# Fitting a nanobody to a bacterial lipocalin-like domain

The surface in question is a run of beta strands and their neighbouring loops on a bacterial lipocalin-like domain-containing protein. It presents a mixture of acidic, polar and aromatic side chains, and the binder that covers it is a nanobody of 118 residues. Nothing here has been tested at the bench: the structures and their effects on binding are all computed.

Target sequence: MGPATMRKVMVCAAALAMALGSAVDAQAQDPSHRFGKWQMESDNPPPFINIMTYEPWGDGGMSITVESTNARGQDNAWGYDTMFDGEFREVWGQENAQTAVEWVNERTTRISNMRNGRVTQVIINTLSEDGNTISNEYVRLDENGKITGVGHAVYRRISQ

Starting nanobody: QVQLVESGGGLVRPGGSLRLSCAASGSIRSIYQMGWYRQAPGKQRELVARINDDGSTDYADSVKGRFTISRDNAKNAVYLQMNSLKPEDTAVYYCNAIILTDTWGRYWGQGTQVTVSS

Computed backbone of the complex, before any changes:
């Protein structure tokens, strides 16, 4: 669940002052640092491959396409768009799936994956300081919102 | 195998108009999205406009009010009406589509040159 979409919520005076100090400027939250193609690091042998492509979308947003081939050589693709606003949008190529994305800080986003009306996974996606790797932490949730597992993947930039 | 075929590019004076067309052909089961991207020399490719199967659209701010995207689902075609063209619109324009064949995929046309010059 992505509860942090209300950025303008009024808080008590002390909390308001602290919230103003934590704001990240528009330059620090710049999706263009992710644009390009990214290959998942994996010990799986060919034909396994997973390529994530980030492209501009709308004004200040991002479009994501994931193209993969499994060990049996079967191809698949899916993707979605985001304005980094915590709003769920349809995932093409997956049944009954929606995704919301929001900034955590200048290099980290929170990705909430909803299936059949329930958030089943949260991904903490972190761009490295040098801009050439993305680390994903996959947090799986049960129907009560409890964490049932954490996975990990690294993507390496293969083109701008 | 899917092909996207663009047409309608060319040379036009500032303030003029062009209409781009793109048709998808091949073993197509459905088309989620069709659209247009452009790439000017020395720049990254950028979205111009796109239209989903439910008719919803998205436009780059630089073209809003001047460009109109439309779609003919019976012909698997997308169109871009470009009015009030400026030299800054000079680019190669690429048709793009998200298409289900046996699997989902994103497909690109070969591009068509649009040049806006006196």
């Amino acid at each position: 669940m992505g509860p942090a979409t209300m950025r303008k919520v009024m808080v008590c005076a002390a909390a308001l002052a602290m919230a103003l100090g934590s704001a990240v400027d528009a330059q620090a939250q710049d999706p263009s640092h992710r644009f390009g193609k990214w290959q998942m690091e994996s010990d799986n042998p060919p034909p396994f491959i997973n390529i994530m492509t980030y492209e501009p979308w709308g004004d200040g947003g991002m479009s994501i396409t994931v193209e993969s081939t499994n060990a049996r050589g079967q191809d698949n693709a899916w993707g979605y768009d985001t304005m980094f606003d915590g709003e769920f949008r349809e995932v093409w190529g997956q049944e009954n799936a929606q995704t919301a994305v929001e900034w955590v800080n200048e290099r980290t986003t929170r990705i909430s994956n909803m299936r059949n009306g329930r958030v089943t996974q949260v991904i903490i996606n972190t761009l490295s300081e040098d801009g050439n790797t993305i680390s994903n932490e996959y947090v799986r949730l049960d129907e009560n919102g409890k964490i049932t597992g954490v996975g990990h993947a690294v993507y390496r930039r293969i083109s701008q | 195998q899917v092909q996207l075929v663009e047409s309608g590019g060319g040379l036009v004076r500032p303030g003029g108009s062009l209409r781009l067309s793109c048709a998808a052909s091949g073993s197509i089961r459905s088309i989620y999205q069709m659209g247009w991207y452009r790439q000017a020399p020395g720049k990254q490719r950028e979205l111009v406009a796109r239209i989903n199967d439910d008719g919803s659209t998205d436009y780059a701010d630089s073209v809003k009010g001047r460009f109109t995207i439309s779609r003919d689902n019976a012909k698997n075609a997308v169109y871009l009406q470009m009015n009030s063209l400026k030299p800054e619109d000079t680019a190669v324009y690429y048709c793009n589509a998200i298409i289900l064949t046996d699997t989902w995929g994103r497909y690109w046309g070969q591009g068509t040159q649009v040049t806006v010059s006196s």

Residues are numbered sequentially along each chain, with no antibody numbering scheme. Each mutant is compared with the parent sequence, meaning the best design so far. The starting nanobody has no reliably predicted position on the target.

## The binding loops and binder position 50

Do Y32R in CDR1 and W104Y in CDR3 together damage binding to the target?

Result: They do; predicted binding suffers. One change trades an aromatic ring for a positive charge, and the other makes a ring smaller. Neither parent nor mutant docks convincingly, so the loss cannot be traced to a contact or to either change.

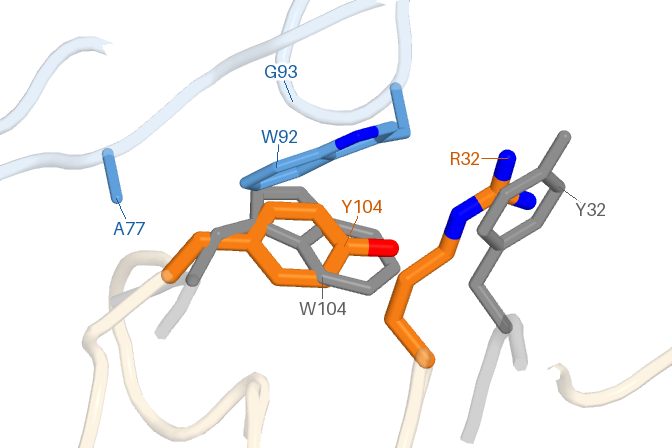
The Y32R and W104Y changes near target A77, W92 and G93, with old side chains in gray, new ones in orange and target residues in blue. Throughout, dashed lines are the polar contacts of just the one model drawn; the discussion ignores those that don't recur across predictions.

True or false: relative to the parent sequence, R50L in CDR2 would favor binding?

Result: False; it is predicted to disfavor binding. Leucine removes arginine's charge and its ability to donate side-chain hydrogen bonds. The binder's placement remains uncertain.

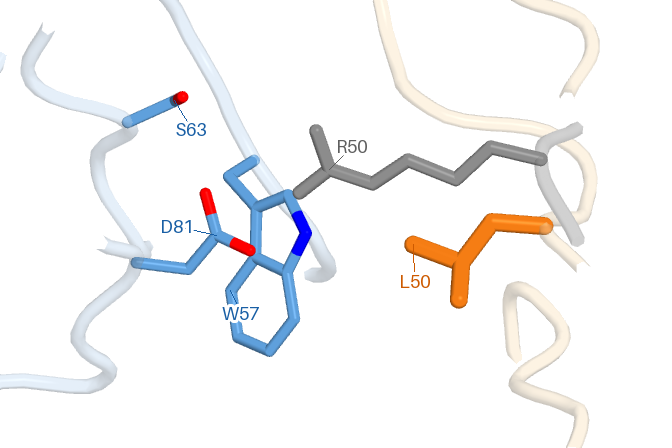
R50L with target W57, S63 and D81.

Is the R50D mutant a tighter or a looser binder than the parent sequence?

Result: Looser, by prediction. Aspartate reverses the charge and shortens the side chain, though there is no dependable complex in which to see what that disrupts.

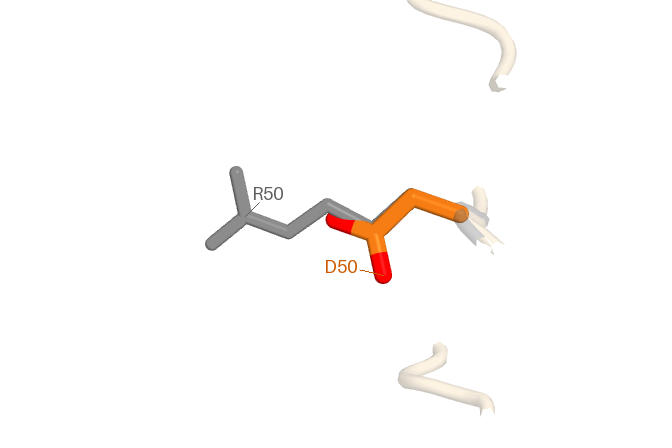
R50D, with the old binder laid onto the new pose and no target residue close enough to draw.

True or false: R50Y with R106I in CDR3 would boost affinity?

Result: False; predicted affinity goes down. The pair removes positive charge from both loops. The docking is still unresolved, and the two effects cannot be separated.

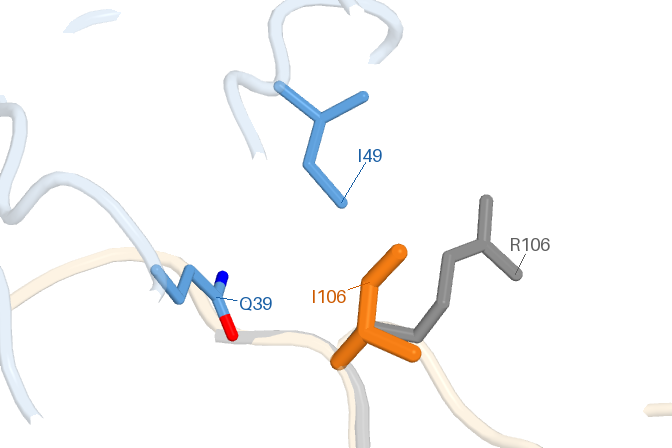
R106I near target Q39 and I49, with the old binder laid onto the new pose.

Does the conservative change R50K damage binding?

Result: It does; modelled binding suffers. Lysine keeps the charge but lacks arginine's flat guanidinium group, with its several hydrogen-bond donors. This suggests that charge alone is not enough at position 50, although no trustworthy pose backs up the idea.

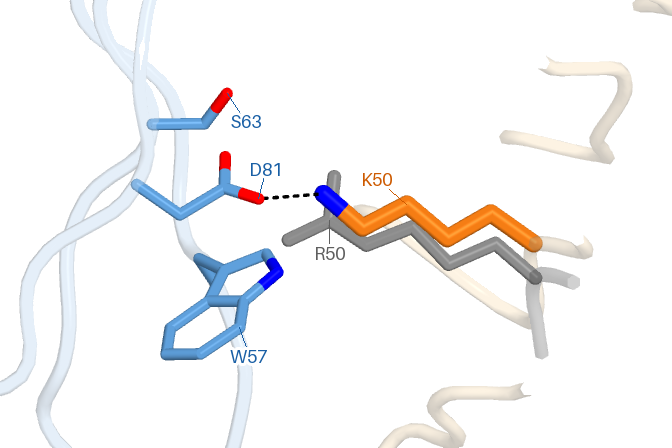
R50K with target W57, S63 and D81.

## CDR3 around position 98

True or false: R50Y combined with I98W would favor binding?

Result: False; the pair is expected to disfavor it. Both positions receive large aromatic rings, and the binder still finds no definite site. Either change could be responsible.

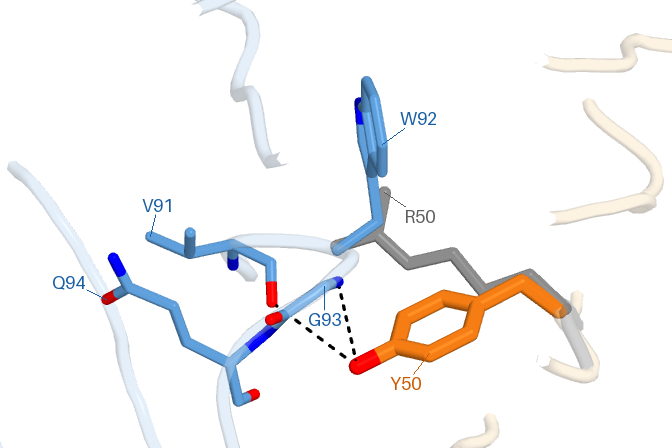
R50Y near target V91, W92, G93 and Q94, with the old binder laid onto the new pose.

Is the mutant carrying I98L and T103D a tighter or a looser binder?

Result: Looser, in the prediction. Leucine moves the branch point of a hydrophobic side chain, while aspartate adds negative charge to CDR3. No reliable contacts are available to explain the drop.

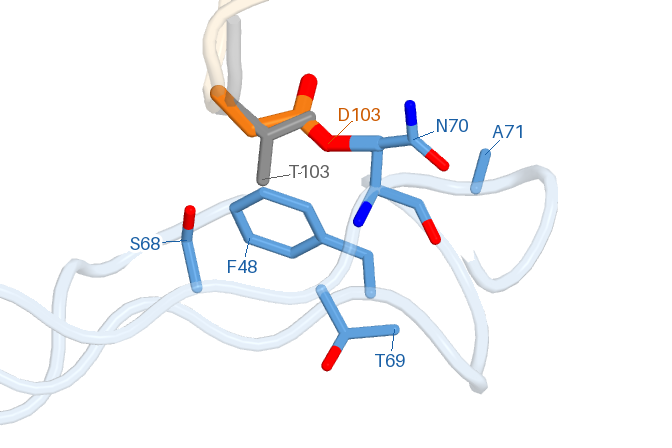
T103D near target F48, S68, T69, N70 and A71, with the old binder laid onto the new pose.

True or false: I98H alone would boost affinity?

Result: False; computed affinity goes down. A polar ring replaces a branched hydrocarbon, and the placement stays ambiguous. The starting nanobody remains the parent sequence.

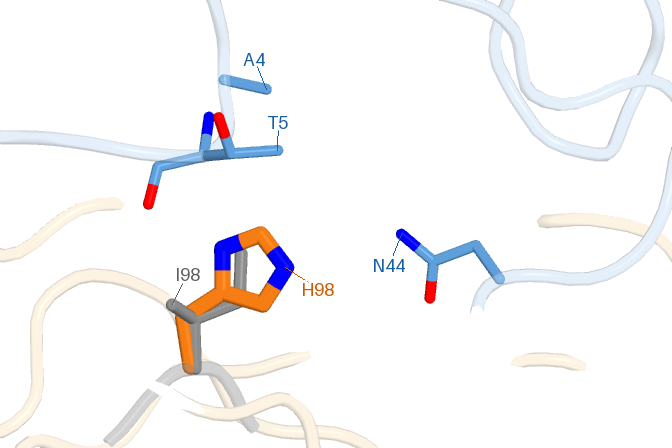
I98H near target A4, T5 and N44, with the old binder laid onto the new pose.

## Where CDR2 and CDR3 meet the target

Do D58F in CDR2 and G105L in CDR3 together damage binding?

Result: They don't; predicted binding improves, and this mutant becomes the parent sequence. The nanobody now settles into a definite position. Its F58 lies against target P56, W57 and G58, while its L105 rests on target D75 and N76.

Both changes add hydrophobic surface, and leucine also restricts the backbone more than glycine does. Either could help seat the binder, and this mutant alone cannot divide the credit.

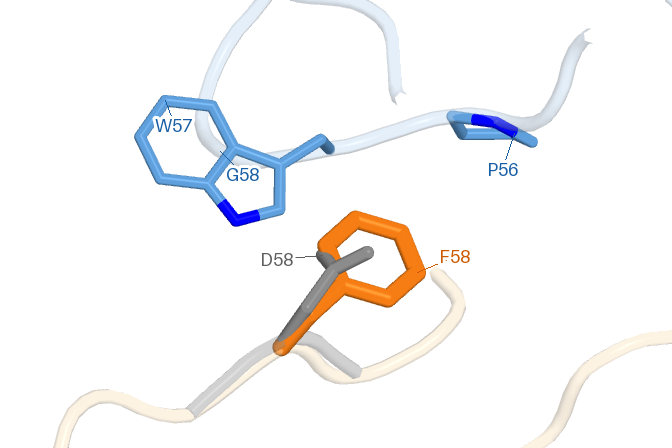
D58F with target P56, W57 and G58, with the old binder laid onto the new pose.

True or false: relative to this parent sequence, R50Y with I98V would favor binding?

Result: False; the pair is predicted to disfavor it strongly, and the defined pose is lost. In the parent, binder R50 forms a salt bridge with target E55 and hydrogen bonds to target S63 and the backbone of P56. Binder I98 leans on target W92.

Tyrosine cannot make that salt bridge, and valine offers the tryptophan less surface. The changes are not separated here, but R50's polar network offers a plausible reason why leucine, aspartate and even lysine fared poorly earlier.

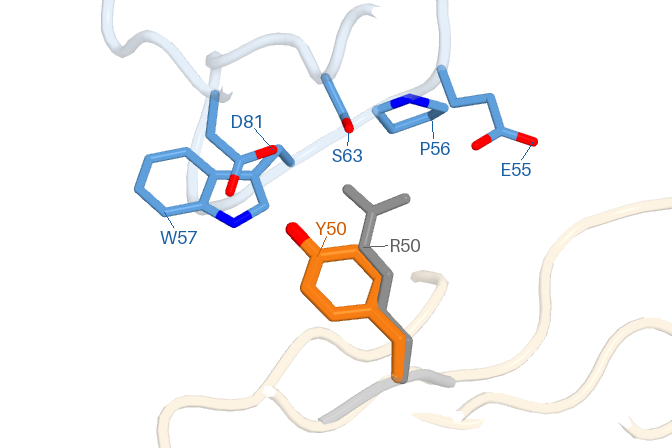
R50Y with target E55, P56, W57, S63 and D81, with the mutant laid onto the earlier design's pose.

Is the L105G mutant a tighter or a looser binder?

Result: Looser, according to the model. Glycine has no side chain to lay against target D75 and N76, and the binder's position becomes uncertain again. Because F58 is still present, this mutant isolates the leucine's contribution: phenylalanine at 58 does not secure the pose without it.

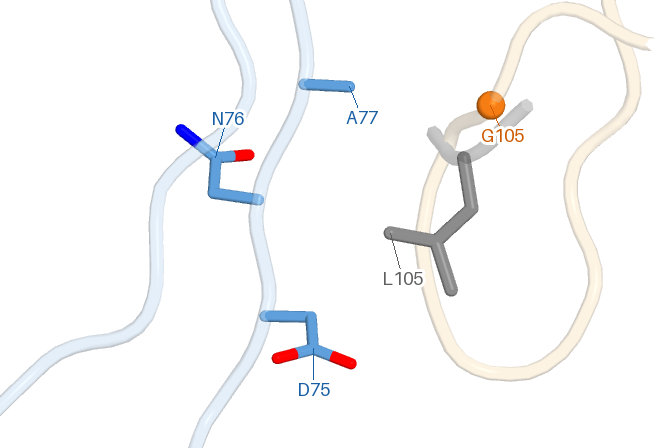
L105G with target D75, N76 and A77.

True or false: F58Y with I98L would boost affinity?

Result: False; predicted affinity falls. In the parent, binder F58 covers target P56, W57 and G58, and binder I98 meets target W92. An added hydroxyl and a shifted branch seem modest, yet the mutant no longer docks reliably. Which change matters more is unclear, and the parent sequence keeps F58 and L105.

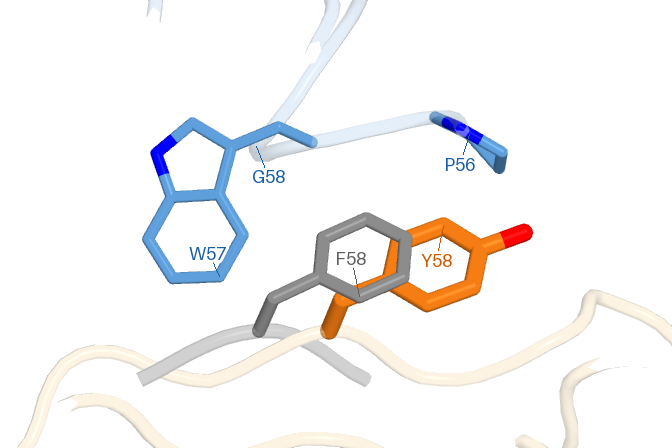
F58Y with target P56, W57 and G58.

## CDR1, CDR3 and the target's strands

Does Q33R in CDR1 damage binding?

Result: It doesn't; predicted binding improves greatly, and R33 joins the parent sequence. The glutamine had no consistent partner on the target. Arginine forms a salt bridge with target D81 and a hydrogen bond to target S63. Elsewhere, binder R106 gives up its hydrogen bond to target T65 and settles against target E67.

The likely explanation is reach combined with charge: a longer, positive side chain can pair with a carboxylate that glutamine did not engage.

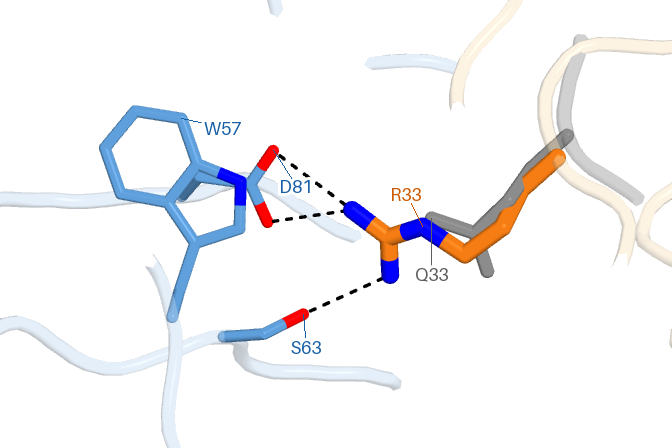
Q33R with target W57, S63 and D81.

True or false: relative to the new parent sequence, I98L by itself would favor binding?

Result: False; it is expected to disfavor binding. Leucine touches target W92 just as isoleucine does, so the local contact does not explain the loss. Binder R106 shifts, however, losing its salt bridge to target E55 while gaining one to E67 and a hydrogen bond to T65. Isoleucine's branch close to the backbone may help shape CDR3, which would be consistent with the poor showing of histidine too.

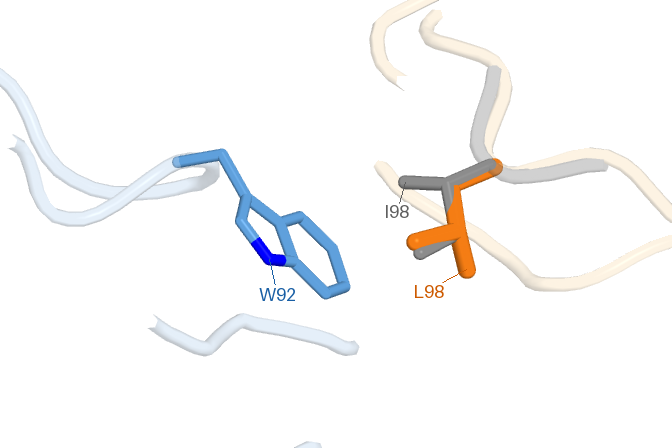
I98L beside target W92.

Is the L105W mutant a tighter or a looser binder?

Result: Looser, as modelled. Tryptophan keeps leucine's contacts with target D75 and N76 and spreads onto E67, S68 and A77. Binder R106 also picks up a hydrogen bond to target T65.

The broader footprint brings no predicted benefit, and the contacts do not say why. One possibility is that the large ring covers polar groups without replacing their bonds to water. Together with the glycine result, this points to a medium-sized side chain at 105.

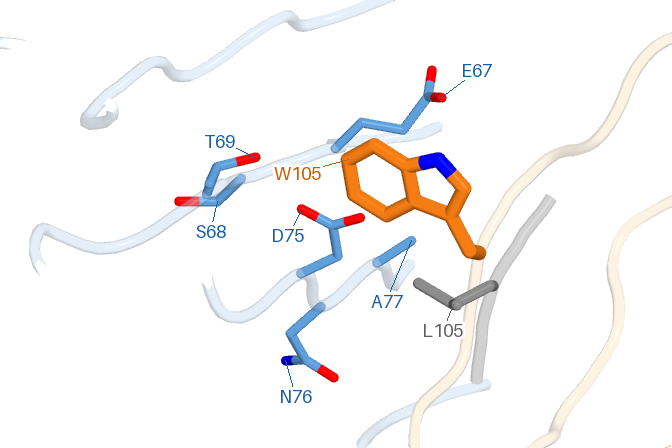
L105W with target E67, S68, T69, D75, N76 and A77.

True or false: N52L in CDR2 with L105K would boost affinity?

Result: False; predicted affinity drops sharply. Binder N52 only grazes target W57 and D81, and leucine retains just the glancing contact with W57. Lysine at 105 touches target D75 but loses N76, and it forms no salt bridge despite the acid beside it.

Binder R33 also loses its salt bridge to target D81, and binder F58 comes away from target W57. That wider disruption may account for the size of the drop, but it cannot be assigned to either change alone.

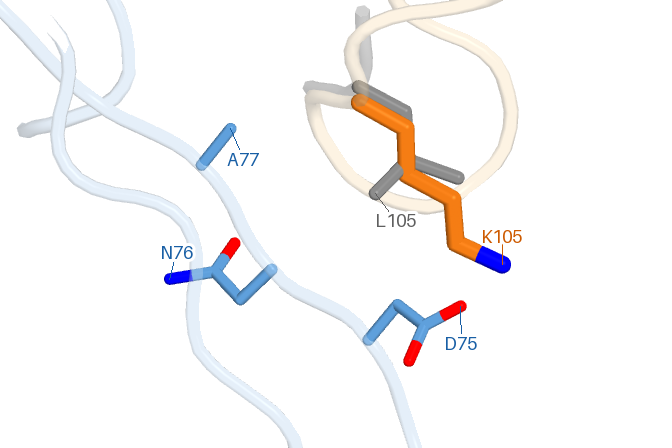
L105K with target D75, N76 and A77.

## Binder side chains beside the target's tryptophans

Does Y32S in CDR1 damage binding?

Result: It does; predicted binding suffers badly. The binder's tyrosine rests on target W92 and hydrogen-bonds to target D81. Serine still touches W92 but loses the hydrogen bond. Meanwhile, binder F58 gains contact with target G58, and binder R106 trades contact with target E67 for a hydrogen bond to T65.

Serine keeps a hydroxyl but has neither the reach nor the broad face of tyrosine. Less surface against the tryptophan is a plausible cost, alongside the lost bond.

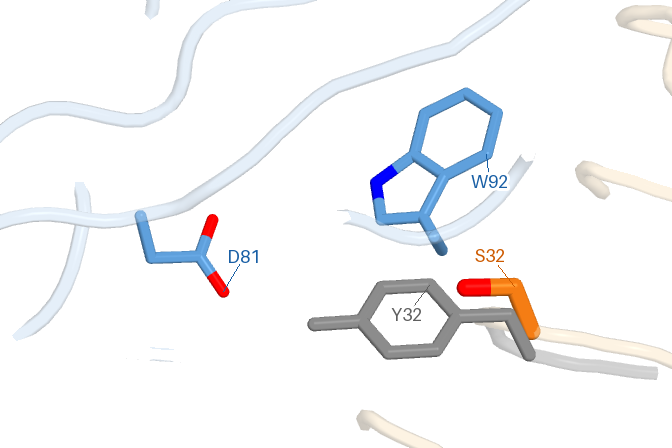
Y32S with target D81 and W92.

True or false: F58D, which restores the starting residue, would favor binding relative to the parent sequence?

Result: True; predicted binding improves, and the change is kept. Phenylalanine lay against target P56 and W57. Aspartate keeps the W57 contact and adds a hydrogen bond to the backbone of target G58. Binder R50 now also rests on W57, and binder R106 hydrogen-bonds to target T65.

Some contacts disappear: the hydrogen bonds from binder Y32 to target D81 and from binder R33 to target S63, along with R106's contact with target E67. The R33 salt bridge to D81 survives, which suggests it matters more than the bond to S63. Likewise, Y32's ring may matter more than its hydroxyl.

The target's loop seems to suit a small hydrogen-bond acceptor, at least with R33 and L105 present. Phenylalanine entered as half of a successful pair, but that never showed it was useful in itself.

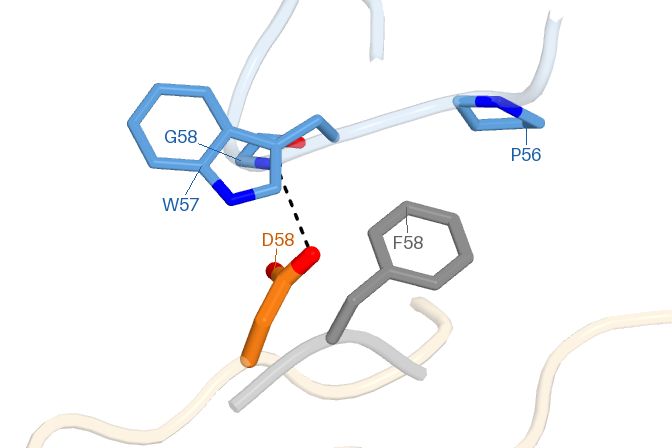
F58D with target P56, W57 and G58.

## What this target wants from a binder

The best design overall is the F58D mutant, which differs from the starting nanobody only by Q33R and G105L. It is predicted to bind far better than the start, with a confidently modelled interface.

Best design: QVQLVESGGGLVRPGGSLRLSCAASGSIRSIYRMGWYRQAPGKQRELVARINDDGSTDYADSVKGRFTISRDNAKNAVYLQMNSLKPEDTAVYYCNAIILTDTWLRYWGQGTQVTVSS

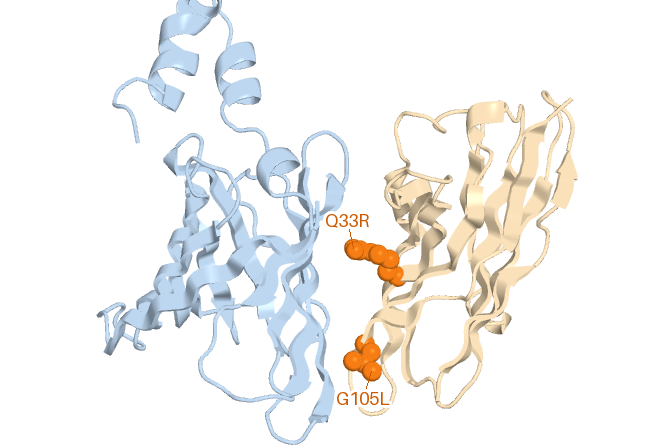
The whole final complex, with the target in pale blue, the binder in pale orange and the side chains that differ from the start as orange spheres.

The predictions favor arginines placed to meet the target's acids. Binder R33 pairs with target D81, while binder R50 and R106 pair with target E55. R50 also hydrogen-bonds to the backbone of target P56, and R106 to target T65. The evidence from single changes is clearest for positions 33 and 50, since R106 was only replaced as part of a pair.

Around target W92, the models favor aromatic and branched hydrophobic side chains: binder Y32, I98 and W104. The backbone of W104 also hydrogen-bonds to that of target A77. Leucine is the preferred residue tried at binder position 105, against target D75 and N76, and aspartate is preferred at 58, beside target W57 and G58. Binder T103 bonds to target N76, and framework residues Y37 and Q44 meet target E55 and Q160 respectively, though none of these three was tested alone.

The predictions argue against replacing R50, even with lysine, against shrinking Y32 to serine, and against leucine or histidine at 98. At 105, they disfavor both stripping the side chain away and enlarging it to tryptophan. On this surface they favor well-placed charges and side chains of the right shape over extra bulk.